# Design review: a minibinder against a Flavobacteriales LuxR family regulator

The target was a LuxR family transcriptional regulator from unclassified Flavobacteriales.

Target sequence: METINILLVDDHTLIREGLKLILKKNKNFKIIGEASNGIEAIRYIDKNADKVHVVMLDITMPELDGFEVAKIVRQNHPEIKILALTMHSEESYITKMIDVGVHGYVLKDSNLEDLSSAIKTILEGKPYYSSDVSAIMINSLMNKDKKKDNSELDNLTDREVEIINLITEGLKSSEIADQLKLSTRTIEVHRRNLMKKLDVKNTAELVSFVLKSKLIS

Starting binder sequence: MSKKEQYDFGMKQLHEWFLHYKDGGEFDPKALEEFLKKIPDKEVAEELRRQLYFYLRPVDEARQ

Every structure and binding outcome described here was predicted by computation, and none was measured.

## Trial 1: Q51L

Binder Q51, on helix 3, lay against target K108 and was replaced with leucine. Predicted binding was improved, and this variant became the incumbent.

L51 kept the contact with target K108 and also reached target I15. Nearby, binder E47 gained a hydrogen bond to the backbone of target H88, and binder F54 met target N111. Leucine probably suited the nonpolar surface offered by an isoleucine and the hydrocarbon stem of a lysine better than a polar amide did.

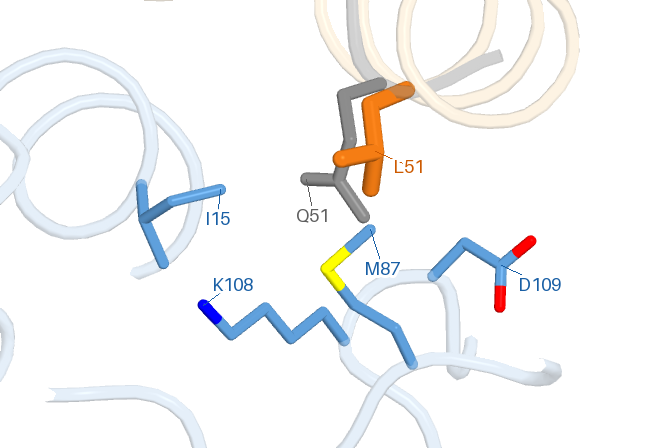
Binder substitution Q51L, with the old side chain in gray, the new one in orange, and target I15, M87, K108 and D109 in blue. Each close-up shows one of several predicted models, with close polar atoms joined by dashes; the text follows the consensus of the predictions, so the two can differ.

## Trial 2: D8K

On helix 1, binder D8 formed a hydrogen bond with target H12 while sitting close to another negative charge, target D11. Substituting lysine reversed its charge. Predicted binding was greatly reduced, so the incumbent stood.

The variant could not be placed reliably on the target, leaving no new contacts to interpret. Although lysine might have paired with target D11, the aspartate's hydrogen bond or compact size may have mattered more than the repulsion.

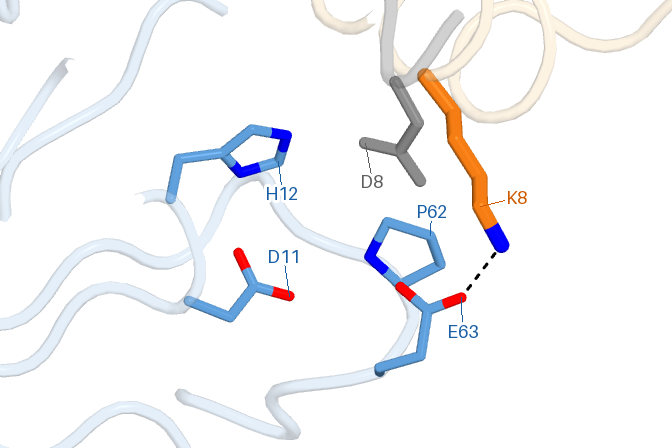
Binder substitution D8K with target D11, H12, P62 and E63.

## Trial 3: E43N

Asparagine replaced binder E43, a helix 3 residue with no consistent contact with the target. This left predicted binding essentially unchanged, and the substitution was not kept.

N43 found no lasting partner either. The position probably lay too far outside the interface for a shorter, neutral side chain to matter.

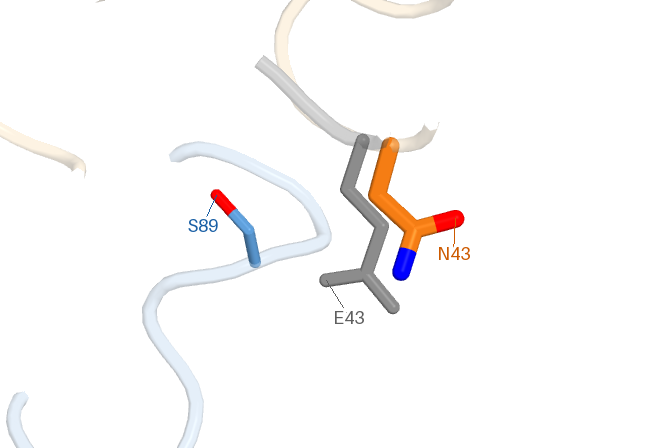
Binder substitution E43N with target S89.

## Trial 4: M11L

Binder M11 extended from helix 1 to touch target H12, L14 and I15. With leucine in its place, predicted binding was reduced, and methionine stayed.

L11 reached only target H12, and binder Y7 lost a hydrogen bond to target K108. Leucine is also hydrophobic, but it is shorter and branched, so it probably could not follow methionine's flexible path to target L14 and I15.

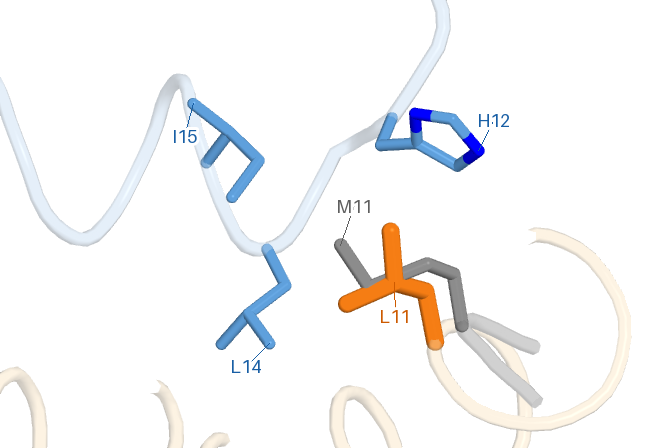
Binder substitution M11L beside target H12, L14 and I15.

## Trial 5: D8Y

This trial put tyrosine in place of binder D8, the hydrogen-bond partner of target H12 and neighbour of target D11. Predicted binding was sharply reduced, and the incumbent was retained.

The prediction gave no dependable arrangement of the complex. Both lysine and tyrosine had removed the like-charge pairing and fared badly, which suggested a need for the bond to target H12, a small side chain, or both. Two bulky replacements could not separate these explanations.

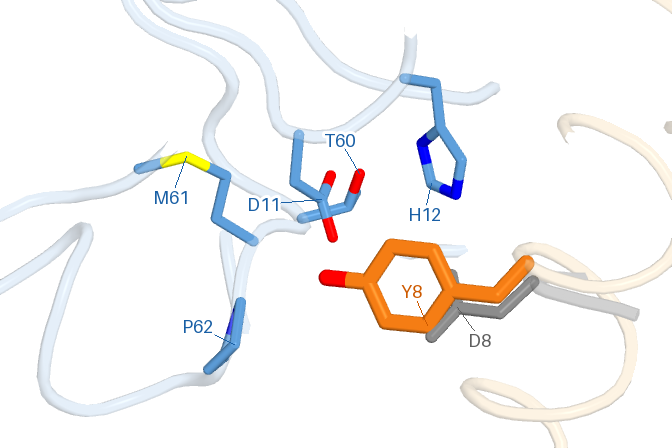
Binder substitution D8Y, with the variant laid onto the earlier design's pose, near target D11, H12, T60, M61 and P62.

## Trial 6: E47H

Binder E47, on helix 3, rested against target M87 and hydrogen-bonded to the backbone of target H88. Exchanging it for histidine reduced predicted binding, so the glutamate remained.

H47 touched target M87 and H88 but lacked the backbone bond. A flexible carboxylate is a good partner for a backbone NH group, and contact from the ring apparently did not make up for its loss.

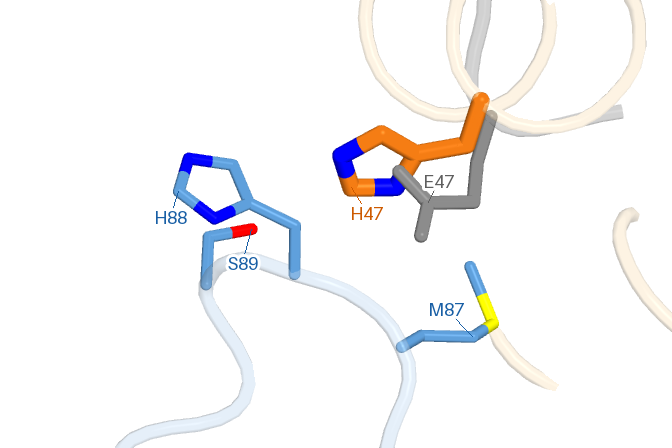
Binder substitution E47H alongside target M87, H88 and S89.

## Trial 7: R50W

Tryptophan was substituted for binder R50, which only grazed target H88 and D109 from helix 3. The variant had reduced predicted binding and was set aside.

W50 contacted target R185, outside the main site, while binder F54 lost touch with target S110 and N111. The large ring may have drawn helix 3 away from that target loop, trading established contacts for a less useful one.

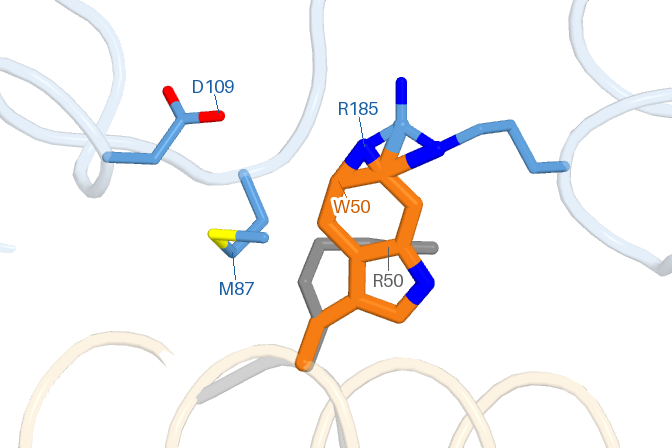
Binder substitution R50W, with the old binder laid onto the new pose, shown with target M87, D109 and R185.

## Trial 8: M11N

Binder M11, in contact with target H12, L14 and I15, was changed to asparagine. The result was a large reduction in predicted binding, and the incumbent stayed.

No trustworthy placement of the binder emerged, so contacts could not explain the result directly. Asparagine is short and polar, and it probably lacked both the reach and the nonpolar surface needed beside target L14 and I15.

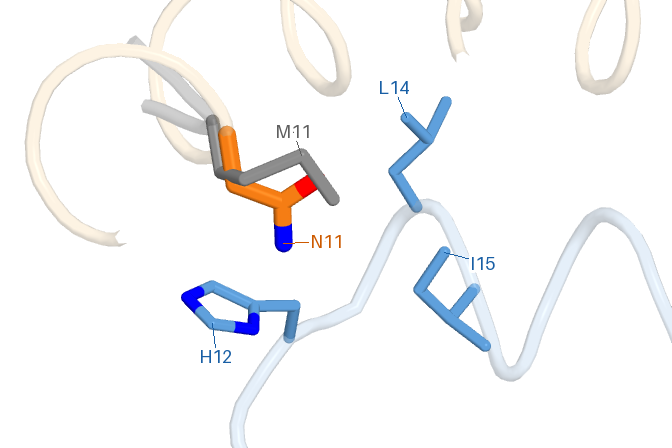
Binder substitution M11N, with the variant laid onto the earlier design's pose, near target H12, L14 and I15.

## Trial 9: P58Q

Binder P58 sat in helix 3 against target I22. When glutamine replaced it, predicted binding was improved, making Q51L/P58Q the incumbent.

Q58 kept target I22, added target L21 and formed a hydrogen bond to target K25. Its methylene groups could plausibly cover nonpolar surface while its amide reached the lysine. Removing proline may also have steadied the helix. Binder Y7 lost its hydrogen bond to target K108, so that bond appeared dispensable.

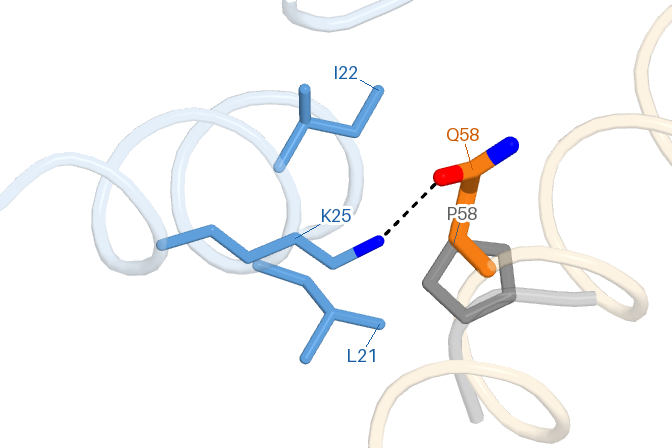
Binder substitution P58Q beside target L21, I22 and K25.

## Trial 10: F18K

The ring of binder F18, on helix 1, lay across target L14, E17 and L21. Lysine at this position greatly reduced predicted binding and was not carried forward.

K18 still touched target L14 and E17 and made a salt bridge with the latter, but it lost target L21. Elsewhere, the salt bridge from binder K4 to target D11 disappeared, binder D8 moved away from that same aspartate, and binder F54 lost target S110. These scattered changes suggested that the aromatic ring had helped seat the whole binder, a role the new charge pair could not fill.

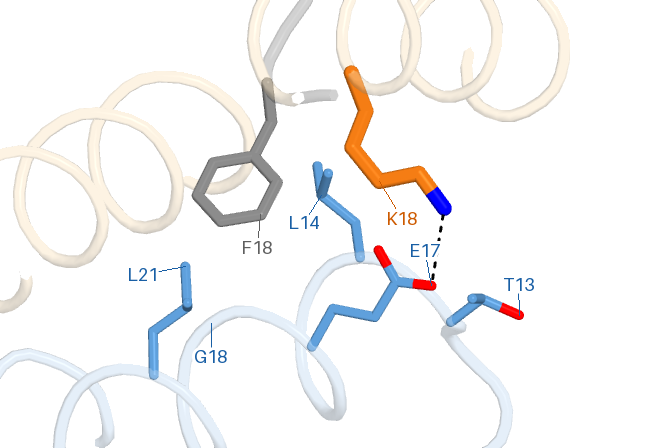
Binder substitution F18K with target T13, L14, E17, G18 and L21.

## Trial 11: F54S

Binder F54, on helix 3, touched target I22 and the target loop residues D109, S110 and N111. It was shortened to serine. Predicted binding was about unchanged, and the incumbent kept its phenylalanine.

S54 made only glancing contact with target D109, while binder E47 gained contact with target S89 and a hydrogen bond to its backbone. Either that gain offset the missing ring, or the ring had contributed less than its broad contact suggested.

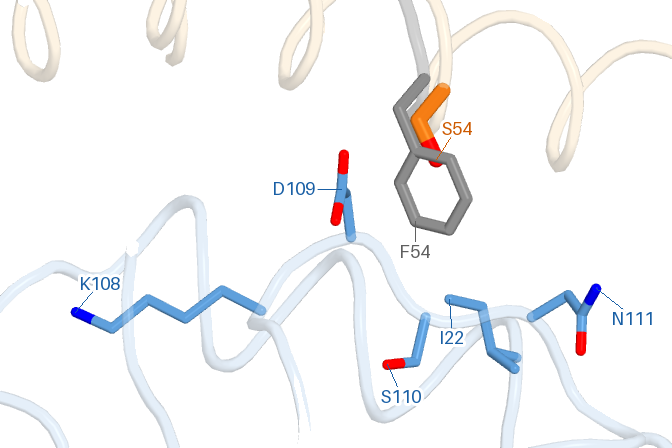
Binder substitution F54S near target I22, K108, D109, S110 and N111.

## Trial 12: M11R

Arginine took the place of binder M11 next to target H12, L14 and I15. Predicted binding was reduced by a wide margin, leaving the incumbent in place.

R11 touched and hydrogen-bonded to target H12, but it lost target L14 and I15 and brought positive charge near target K108. Binder K4 also lost its salt bridge to target D11, and binder Y7 its contact with target H12. Length alone seemed insufficient, probably because a charged tip suited neither the hydrophobic patch nor the nearby lysine.

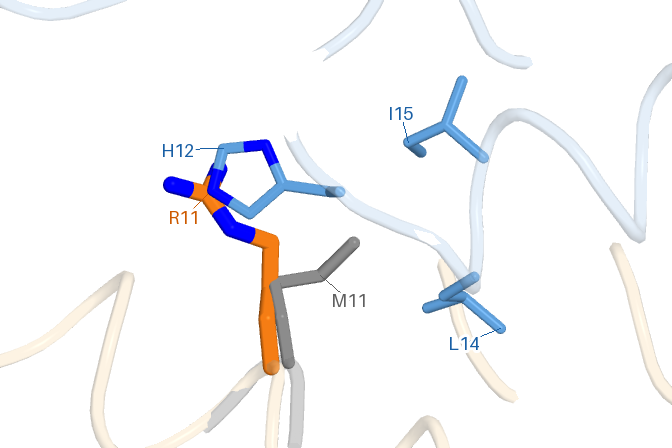
Binder substitution M11R with target H12, L14 and I15.

## Trial 13: M11N

Asparagine was tried again at binder position 11, now in the Q51L/P58Q background, where methionine still met target H12, L14 and I15. Predicted binding was reduced, and the substitution was dropped.

This time the complex could be interpreted, and N11 touched only target H12. Leucine, arginine and asparagine had thus all lost target L14 and I15, supporting the inference that this position needed a long, flexible, nonpolar side chain.

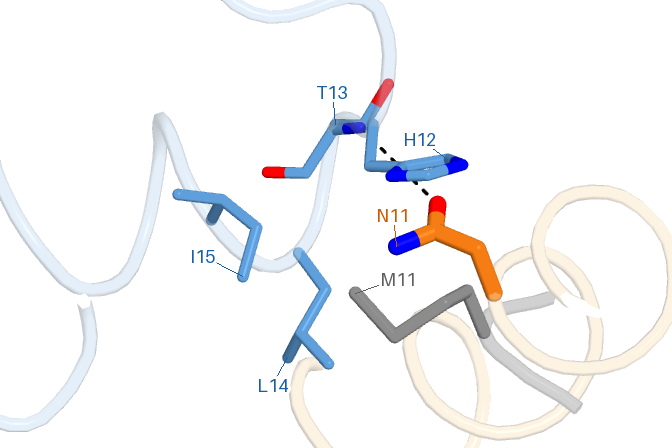
Binder substitution M11N beside target H12, T13, L14 and I15.

## Trial 14: H15Y

Binder H15, on helix 1, leaned against target T13 and L14. Replacing it with tyrosine improved predicted binding, and H15Y/Q51L/P58Q became the incumbent.

Y15 touched the same target residues, while binder E47 gained a hydrogen bond to the backbone of target S89. The larger ring may have covered target T13 and L14 more fully, but the contacts alone did not establish the reason.

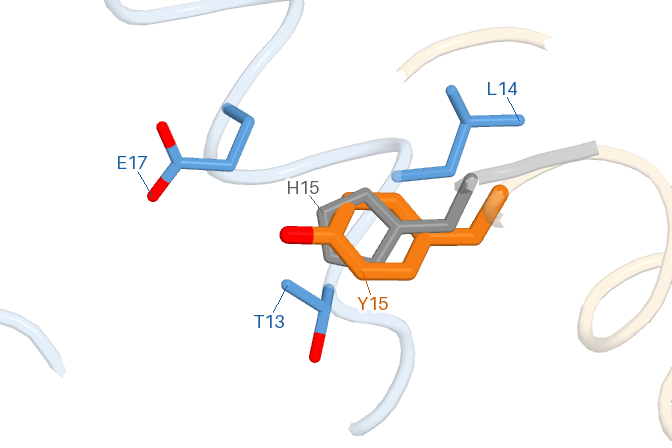
Binder substitution H15Y alongside target T13, L14 and E17.

## Trial 15: F54Y

Tyrosine added a hydroxyl to binder F54, whose ring contacted target I22, D109, S110 and N111. Predicted binding was reduced, so phenylalanine was retained.

Y54 kept target I22 and D109 and hydrogen-bonded to the backbone of target S110, but no longer touched target N111. Binder E47 lost its contact and backbone bond with target H88, and binder L51 lost target K108. Since serine had been tolerated, the cost probably came from fitting in a longer, polar-tipped ring at the expense of neighbouring contacts.

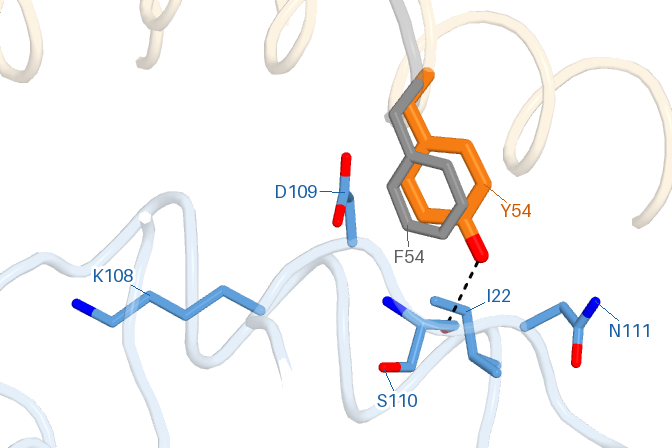
Binder substitution F54Y with target I22, K108, D109, S110 and N111.

## Trial 16: K4R

Binder K4, on helix 1, formed a salt bridge with target D11 and touched target P62. With arginine there, predicted binding was effectively unchanged, and the incumbent stood.

R4 preserved the salt bridge and exchanged target P62 for target T60, hydrogen-bonding to both its side chain and its backbone. The charge pair may have been what mattered, with the added bonds doing little more than replacing bonds to water.

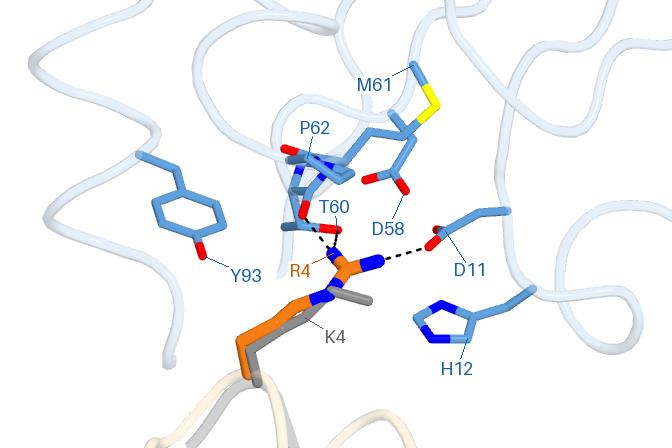
Binder substitution K4R near target D11, H12, T60, M61 and P62.

## Trial 17: V59I

Binder V59, on helix 3, just brushed target L21 and was enlarged to isoleucine. The substitution left predicted binding roughly unchanged and was not adopted.

I59 made fuller contact with target L21, and binder F18 gained target G18, but binder L51 lost target K108. These gains and losses may have cancelled out.

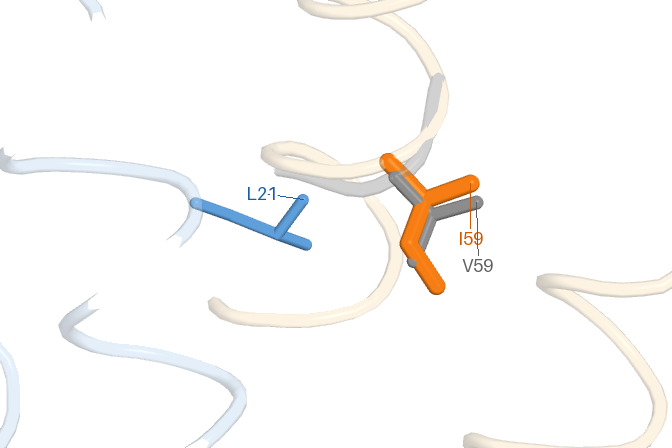
Binder substitution V59I beside target L21.

## The final design: H15Y/Q51L/P58Q

The best design carried H15Y/Q51L/P58Q, each of which had improved predicted binding in its own trial. Relative to the starting binder, its predicted binding was greatly improved, and its interface was modelled with confidence.

Final binder sequence: MSKKEQYDFGMKQLYEWFLHYKDGGEFDPKALEEFLKKIPDKEVAEELRRLLYFYLRQVDEARQ

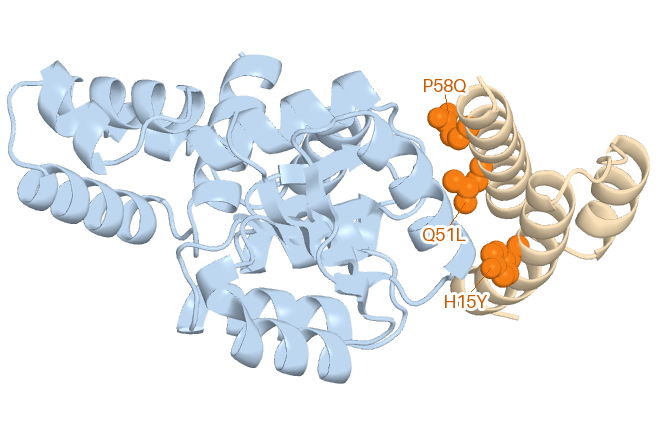
The whole final complex, with the target in pale blue, the binder in pale orange and the H15Y/Q51L/P58Q side chains as orange spheres.

## What the predictions favored against this target

The predictions favored nonpolar cover for the target helix bearing L14, I15, L21 and I22. On binder helix 1, this meant flexible methionine at position 11, tyrosine at 15 and phenylalanine at 18. On helix 3, it meant leucine at 51 and glutamine at 58, whose polar tip also reached target K25. Binder Y55 lay against target L14, I15 and G18 and bonded to the backbone of target K108, though no substitution tested its importance.

Around that core, the predictions favored binder D8 bonding to target H12 and binder E47 bonding to the backbone of target H88 and S89. Either lysine or arginine served at binder position 4, opposite target D11. Salt bridges from binder K22 to target E17 and from binder E61 to target K25 were present but untested. Binder positions 43 and 59 tolerated the substitutions tried, and position 54 accepted serine as well as phenylalanine.

The changes to avoid in the binder were bulky replacements for D8, shorter or charged side chains at 11, lysine at 18, histidine at 47, tryptophan at 50 and tyrosine at 54. A new salt bridge or hydrogen bond was not enough by itself: the predictions favored side chains that suited the target's hydrophobic patch while leaving most of the surrounding contacts intact.